# Design review: a nanobody against a Leptospira helix-turn-helix protein

The nanobody covered a mostly helical surface of a DNA-binding helix-turn-helix protein from Leptospira borgpetersenii. The site spanned the target's N-terminal region, where hydrophobic patches lay among charged and polar side chains. All structures were predicted, and every outcome was inferred from them without any measurement.

Target sequence: MGKESAQARKSITSSLNVNEVVQNIKDLLEKKKVFLQKSLKEENIAKELGLNLHQLSEIVNVEFGNNFPSLINQYRIEEAKKLLLDHPEKTTSEIGSRAGFSSKSTFYMEFKKFTGTNPNAYRRKKLKSEAAFNKNI

Starting nanobody: QVQLQESGGGLVQAGGSLRLSCKASGITLDDFSTTWYRQAPGKERELVALIFLTGSTKTVDSVKGRFTISRDNVQNTVYLEMNNLKPEDTAVYYCNALDLLSGVEYWGQGTQVTVSS

Modelled complex:
């Protein structure tokens, strides 16, 4: 039953062109925010779209310029940047968890990789800058 | 407990229309991709239409233009609108829901569609 349904799904999705696959990936990330799920794997997306892992990996590489972990972490970090400012009362560790990271160390490493700074410093700088702007120029 | 309940099947003359429903309980179909399958006597079960988790849809060539899959999140129901029915559409129609993360699939019991010539 599961093998037969997977084959049927692959058959019907063989008519998807690359642009349709890219749009479905964007919608899964941007509309459904599947990157928030800590256990998300490339296999999950491949199965949903009726692709094998090689097909999906190639599309992510070519069309998004990333590998799958890096693409997901990019979305998680952009979300974390927003959450850090929207919830100044929450710890940066809690923000990392809400953004889909399963460990604090991975969150801090990826945050520095993408932004050049740590989450605490990012929050302090952005909130201080916003306060100064809102008061006066 | 999770249940998928198909309904709306029956006997119809060629050229007629039916709308099948797949009502879910115990899960929220907006979080699943949903597929209609059919199985004619003595034949393998075949996929007919798919609505992706995102809401985009696909149908097989043999029913393209005649069948439409849709999802109503308020009713927690997926539909298969079948128009211009043909005797070769005669089958038991099954609803399937796929969970993205777990890969678990849920199946309904099926509803019979019979198209007389």
């Amino acid at each position: 039953m599961g093998k037969e349904s997977a084959q049927a799904r692959k058959s019907i999705t063989s008519s998807l062109n690359v642009n349709e696959v890219v749009q479905n990936i964007k919608d899964l990330l941007e509309k459904k925010k599947v990157f928030l799920q800590k256990s998300l794997k490339e296999e999950n997306i491949a199965k949903e779209l009726g692709l094998n892992l090689h097909q999906l990996s190639e599309i992510v590489n070519v069309e998004f310029g990333n590998n799958f972990p890096s693409l997901i972490n990019q979305y998680r970090i952009e979300e974390a940047k927003k959450l850090l400012l929207d919830h100044p009362e929450k710890t940066t560790s809690e923000i990392g968890s809400r953004a889909g990271f399963s460990s604090k160390s991975t969150f801090y490493m990826e945050f520095k990789k993408f932004t050049g700074t740590n989450p605490n410093a990012y929050r302090r700088k952005k909130l201080k800058s916003e306060a100064a702007f809102n008061k006066n120029i | 407990q999770v249940q998928l309940q198909e309904s709306g099947g029956g006997l119809v003359q060629a050229g007629g229309s039916l709308r099948l429903s797949c009502k879910a309980s115990g899960i929220t179909l907006d979080d699943f991709s949903t597929t209609w399958y059919r199985q004619a006597p003595g034949k393998e079960r075949e996929l007919v239409a798919l609505i992706f988790l995102t809401g985009s849809t696909k149908t097989v060539d043999s029913v393209k233009g005649r069948f439409t899959i849709s999802r109503d999140n308020v009713q927690n129901t997926v539909y298969l609108e079948m128009n211009n029915l043909k005797p070769e559409d005669t089958a038991v129609y099954y609803c399937n829901a796929l969970d993205l993360l777990s890969g678990v699939e849920y199946w309904g019991q099926g509803t019979q569609v019979t198209v007389s010539s």

Numbering is sequential along each chain and follows no antibody scheme. All mutations were in the binder.

## 1. L to F at position 98

In the starting design, L98 of CDR3 rested against target K47. The mutation to phenylalanine ranked worse and gave no reliable pose. That particular ring may have fitted poorly, but the contacts did not establish why.

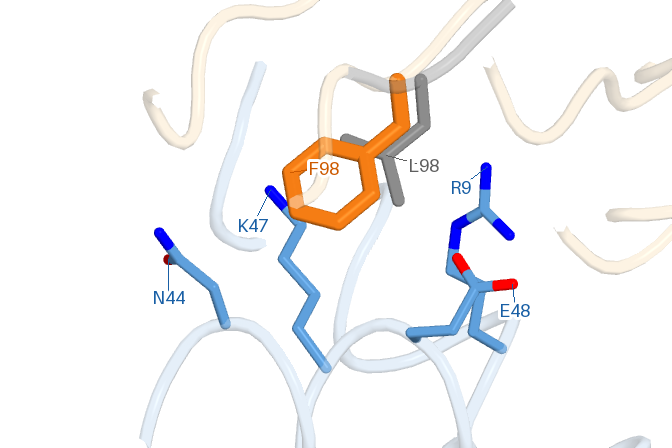
L to F at position 98, with the old side chain in gray, the new one in orange, and target R9, N44, K47 and E48 in blue. In every panel, a dashed line is a polar contact in that particular model; the text follows the consensus of the predictions, so the two can differ.

## 2. E to Q at position 105

E105, also in CDR3, formed a hydrogen bond with target S5. The calculation disfavored glutamine and could not place the binder with confidence. Since the two side chains are similar in size, the negative charge may have mattered.

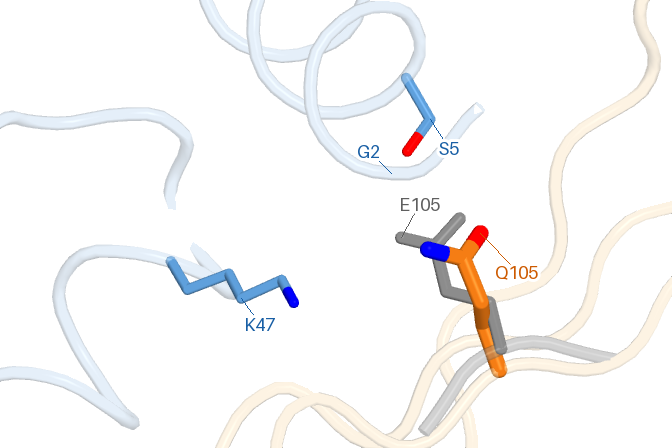
E to Q at position 105, overlaid on the earlier pose, with target G2, S5 and K47.

## 3. D to H at position 30

D30 in CDR1 met target K32 through a salt bridge and a backbone hydrogen bond. Histidine scored above the starting design, making this the best design so far. H30 kept the backbone bond and replaced the salt bridge with a hydrogen bond to K32. A neutral partner apparently suited this lysine, although the contacts did not explain its advantage.

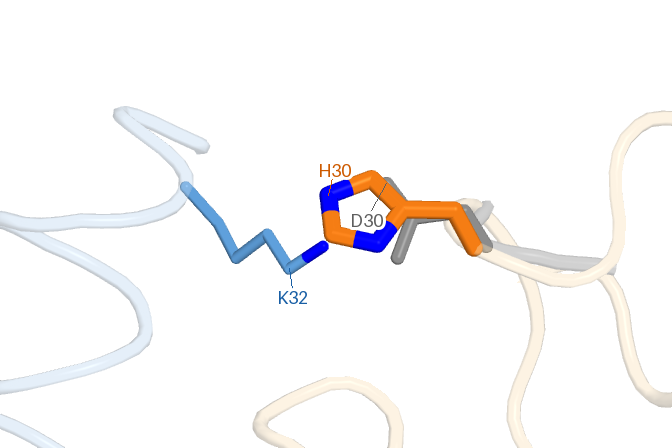
D to H at position 30, beside target K32.

## 4. T to K at position 54

T54 in CDR2 hydrogen-bonded to target N24 and lay against target D27 and L28. With lysine there, the design ranked far worse than the best design so far and had no dependable pose. The long side chain may have crowded the helix or brought positive charge too near the target's lysines.

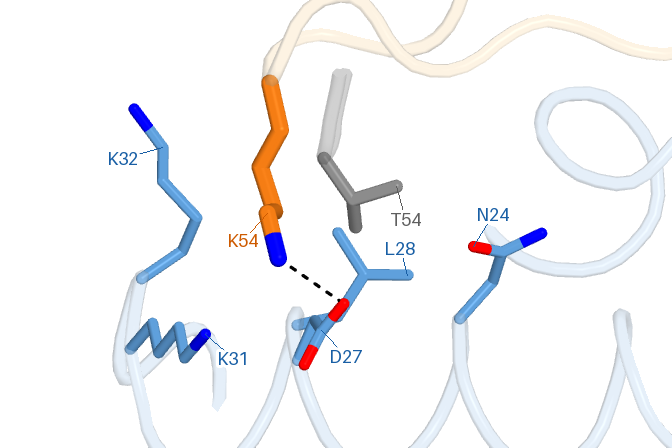
T to K at position 54, with target N24, D27, L28, K31 and K32.

## 5. L to H at position 50

L50 in CDR2 touched target R9 and I12. Histidine scored far below leucine, and the binder's placement became uncertain. A polar ring was probably a poor match for an isoleucine and the hydrocarbon stem of an arginine.

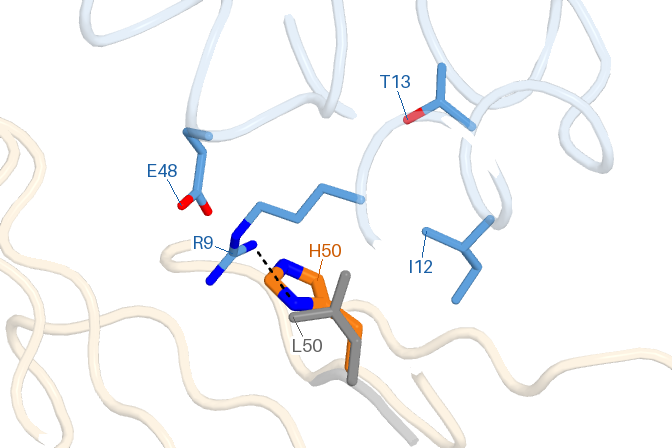
L to H at position 50, with target R9, I12, T13 and E48.

## 6. T to Y at position 54

This round put tyrosine in place of the threonine that contacted target N24, D27 and L28. It was strongly disfavored by the calculation, and no convincing complex emerged. Together with the lysine result, this suggested limited room against the helix, whatever the charge.

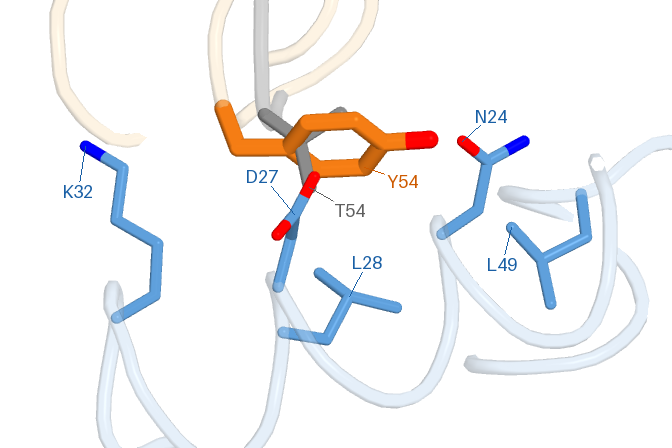
T to Y at position 54, with target N24, D27, L28, K32 and L49.

## 7. L to N at position 101

L101 in CDR3 leaned on target Q37 and L40 and made a backbone hydrogen bond to target N44. Asparagine ranked far worse, leaving the pose unresolved. Because a backbone bond needs no particular side chain, the likelier cause was the loss of leucine's nonpolar surface.

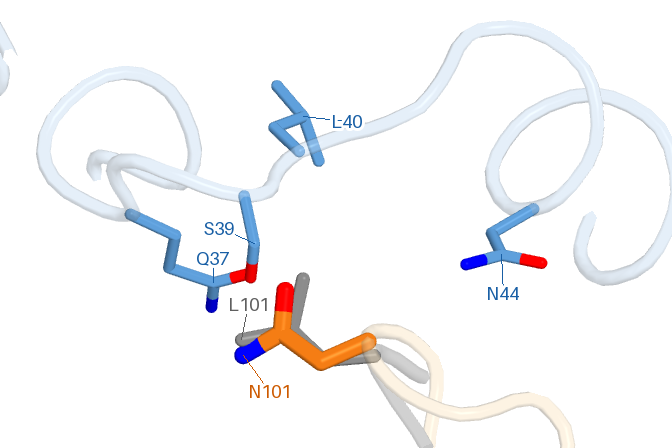
L to N at position 101, with target Q37, S39, L40 and N44.

## 8. T to V at position 59

T59 in CDR2 only grazed target I12. The mutation to valine ranked about level with the best design so far and was not kept. V59 made the same marginal contact, so exchanging a hydroxyl for a methyl group probably changed little at the interface.

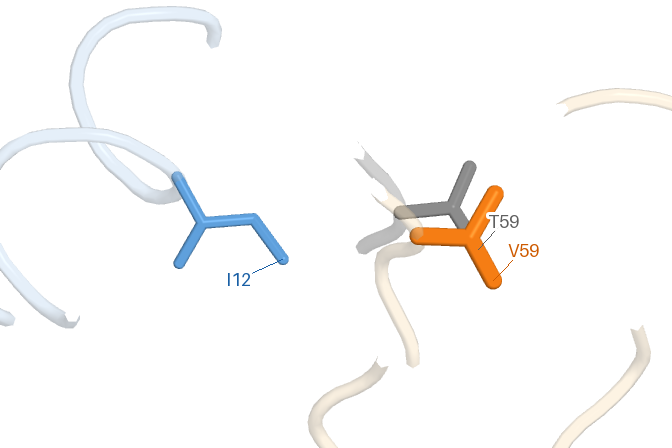
T to V at position 59, beside target I12.

## 9. K to H at position 58

K58 in CDR2 lay across target I12 and L16 and hydrogen-bonded to target S15. The histidine variant scored far below the best design so far, with no trustworthy pose. Its rigid, polar ring may have covered the hydrophobic patch less well than lysine's aliphatic stem.

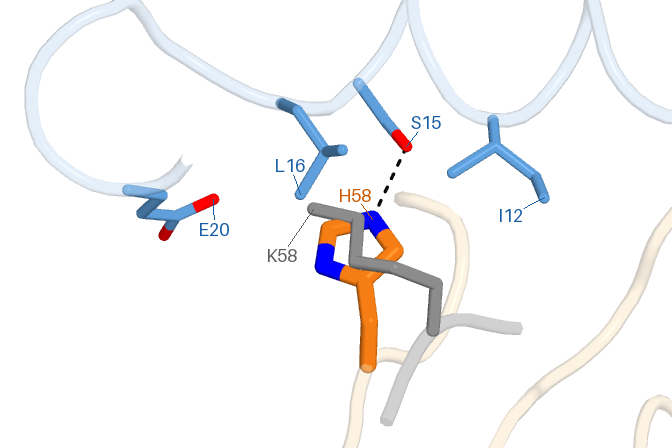
K to H at position 58, with target I12, S15, L16 and E20.

## 10. L to R at position 53

L53 in CDR2 nestled against target L28 and K32, with a backbone hydrogen bond to target E48. The calculation strongly disfavored arginine and found no secure placement. The mutation likely sacrificed a hydrophobic fit while adding positive charge beside target K32, which already had binder R71 nearby.

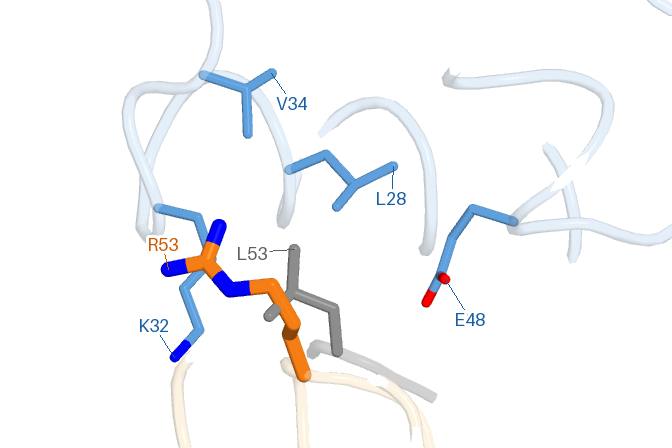
L to R at position 53, overlaid on the earlier pose, with target L28, K32, V34 and E48.

## 11. T to V at position 54

Valine replaced the threonine that bonded to target N24 and touched target D27 and L28. The design ranked better, and V54 was carried forward with H30.

V54 retained the D27 and L28 contacts without the hydrogen bond. Elsewhere, binder F52 reached target L16, while binder L50 lost contact with target I12. Threonine's compact, branched shape seemed to matter more than its hydroxyl, and valine offered that shape with a more hydrophobic face.

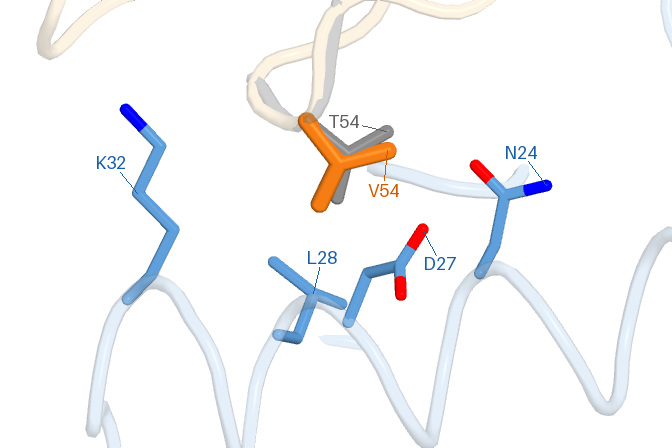
T to V at position 54, with target N24, D27, L28 and K32.

## 12. K to L at position 58

K58 still spanned target I12 and L16 and bonded to target S15 when it was changed to leucine. The result scored far above the best design so far and took its place.

L58 gave up the S15 bond, kept I12 and L16, and added target T13. Lysine's useful part had probably been its hydrocarbon stem. Leucine could supply similar packing without the cost of drawing a charged group away from water.

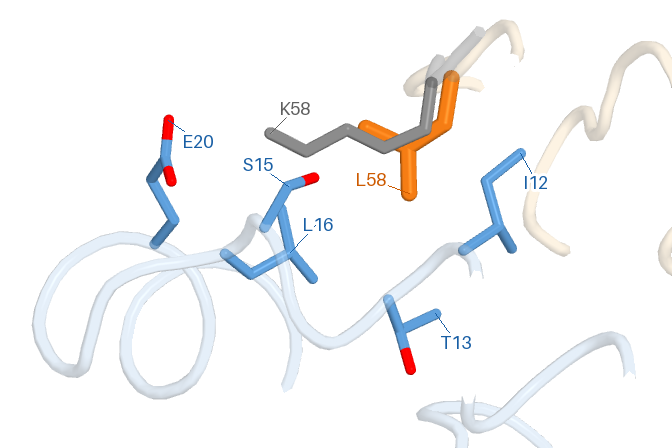
K to L at position 58, with target I12, T13, S15, L16 and E20.

## 13. V to L at position 54

V54 sat against target D27 and L28. Lengthening it to leucine ranked far worse and left the complex poorly defined. Hydrophobicity alone was evidently insufficient: as with lysine and tyrosine, the side chain probably outgrew a space suited to short, beta-branched residues.

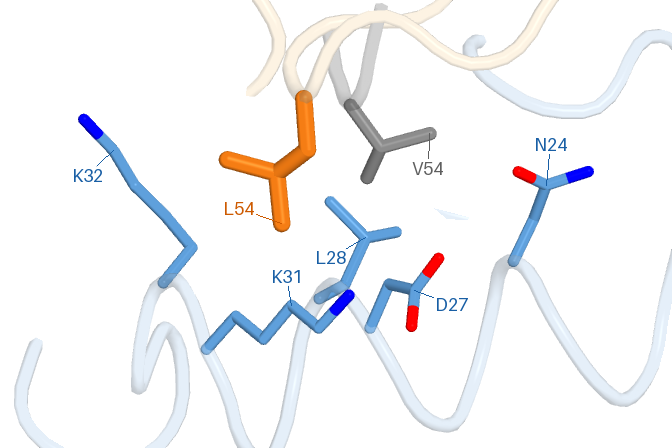
V to L at position 54, with target N24, D27, L28, K31 and K32.

## 14. L to W at position 98

By this stage, L98 contacted target R9 as well as K47. Tryptophan was favored by the calculation and joined H30, V54 and L58 in the best design so far.

W98 pressed against target M1, N44, K47 and E48 and no longer touched R9. Binder R45 gained a salt bridge to target E4, and binder G103 a backbone-to-backbone hydrogen bond with target M1. In exchange, binder Y37, L100 and L101 lost contact with target S5, V34 and L40, respectively. The indole appeared to bridge the target's N-terminus and the helix bearing K47, a span phenylalanine may have been unable to fill.

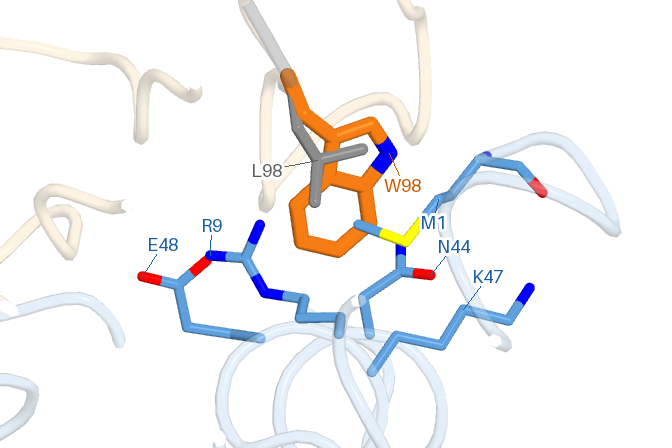
L to W at position 98, with target M1, R9, N44, K47 and E48.

## 15. L to R at position 53

The mutation from round 10 recurred in the updated design, where L53 still touched target L28 and K32 and made its backbone bond to E48. Arginine again ranked far worse, without a credible pose. The intervening gains apparently could not offset a long, charged side chain here.

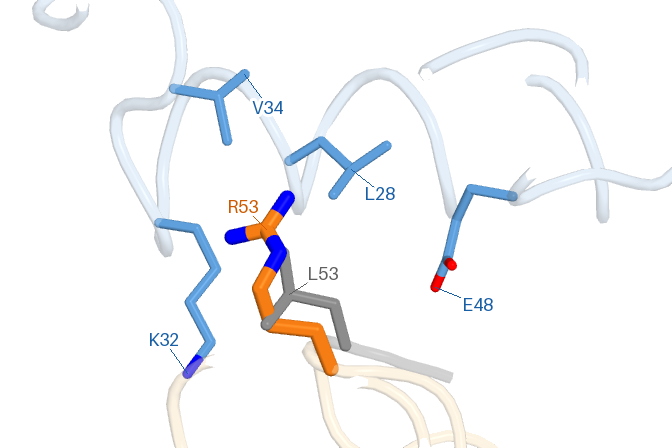
L to R at position 53, superimposed on the earlier pose, with target L28, K32, V34 and E48.

## 16. W to V at position 98

W98 lay among target M1, N44, K47 and E48. Valine scored far below it, and the binder could not be positioned reliably. So short a side chain presumably left empty the space that the indole had occupied.

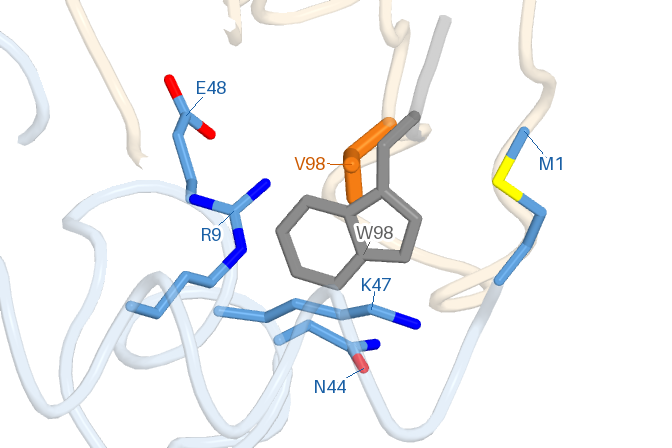
W to V at position 98, with target M1, R9, N44, K47 and E48.

## 17. S to E at position 102

S102 in CDR3 had no consistent contact with the target. Glutamate left the ranking essentially unchanged, so serine stayed. E102 hydrogen-bonded to target Q37, and binder L101 picked up target V34. However, binder F52 lost target L49, and binder G103 lost its bond to target M1. These gains and losses may have cancelled out.

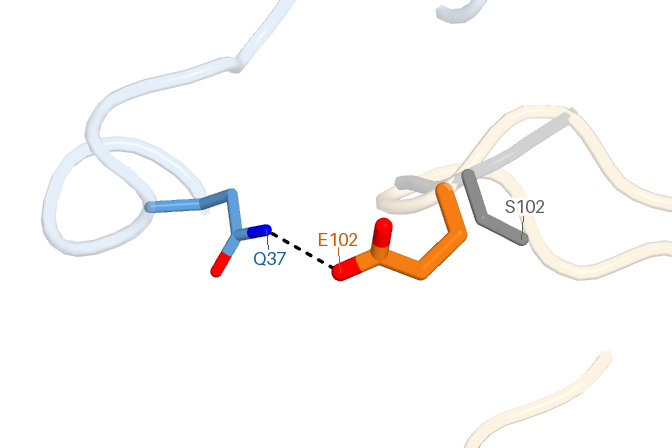
S to E at position 102, beside target Q37.

## 18. L to P at position 53

Proline replaced the leucine that rested on target L28 and K32 and formed a backbone hydrogen bond with target E48. This was strongly disfavored, and the calculation settled on no clear pose. Proline lacks a backbone NH and restricts loop geometry, so it may have disrupted both the bond and the packing.

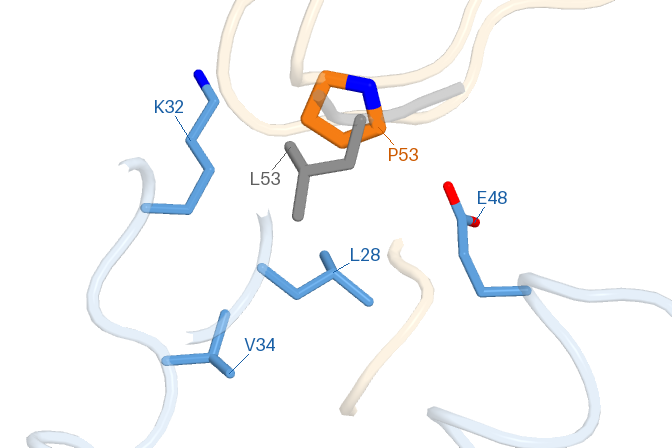
L to P at position 53, overlaid on the earlier pose, with target L28, K32, V34 and E48.

## The resulting design

The best design overall came from round 14. It carried D to H at position 30, T to V at position 54, K to L at position 58 and L to W at position 98. It ranked far better than the start, and its interface was predicted with confidence.

Final sequence: QVQLQESGGGLVQAGGSLRLSCKASGITLHDFSTTWYRQAPGKERELVALIFLVGSTLTVDSVKGRFTISRDNVQNTVYLEMNNLKPEDTAVYYCNAWDLLSGVEYWGQGTQVTVSS

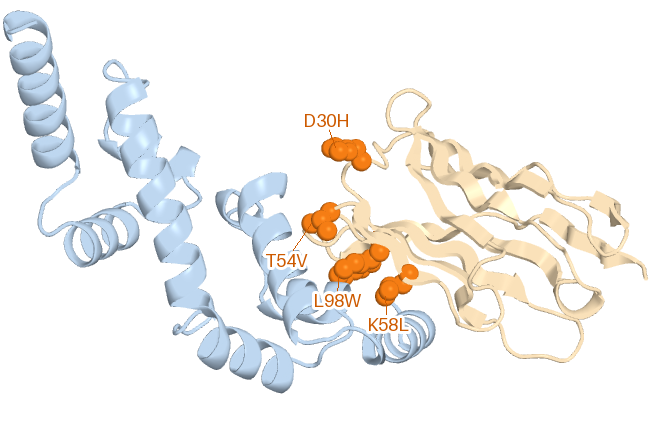
The whole final complex, with the target in pale blue, the binder in pale orange and the side chains that differ from the start as orange spheres.

## What the predictions favored on this target

In CDR2, the predictions favored closely fitting hydrophobic side chains. Binder L58 covered target I12, T13 and L16, while binder L53 and V54 shared target L28. Position 54 called for a short, beta-branched residue. At both 54 and 58, a well-shaped nonpolar side chain was worth the loss of a hydrogen bond.

In CDR3, they favored tryptophan at 98, leucine at 101 and glutamate at 105. In CDR1, histidine at 30 was preferred to aspartate opposite target K32. Binder S33, F52 and L100, along with framework residues Y37, R45 and L47, also supported the modelled interface but were never varied. The mutations at 59 and 102 made little difference.

The calculations argued against larger residues at 54, arginine or proline at 53, histidine at 50 or 58, phenylalanine or valine at 98, asparagine at 101 and glutamine at 105. Predicted binding appeared to depend most on covering the target's nonpolar surfaces with side chains of matching size and shape.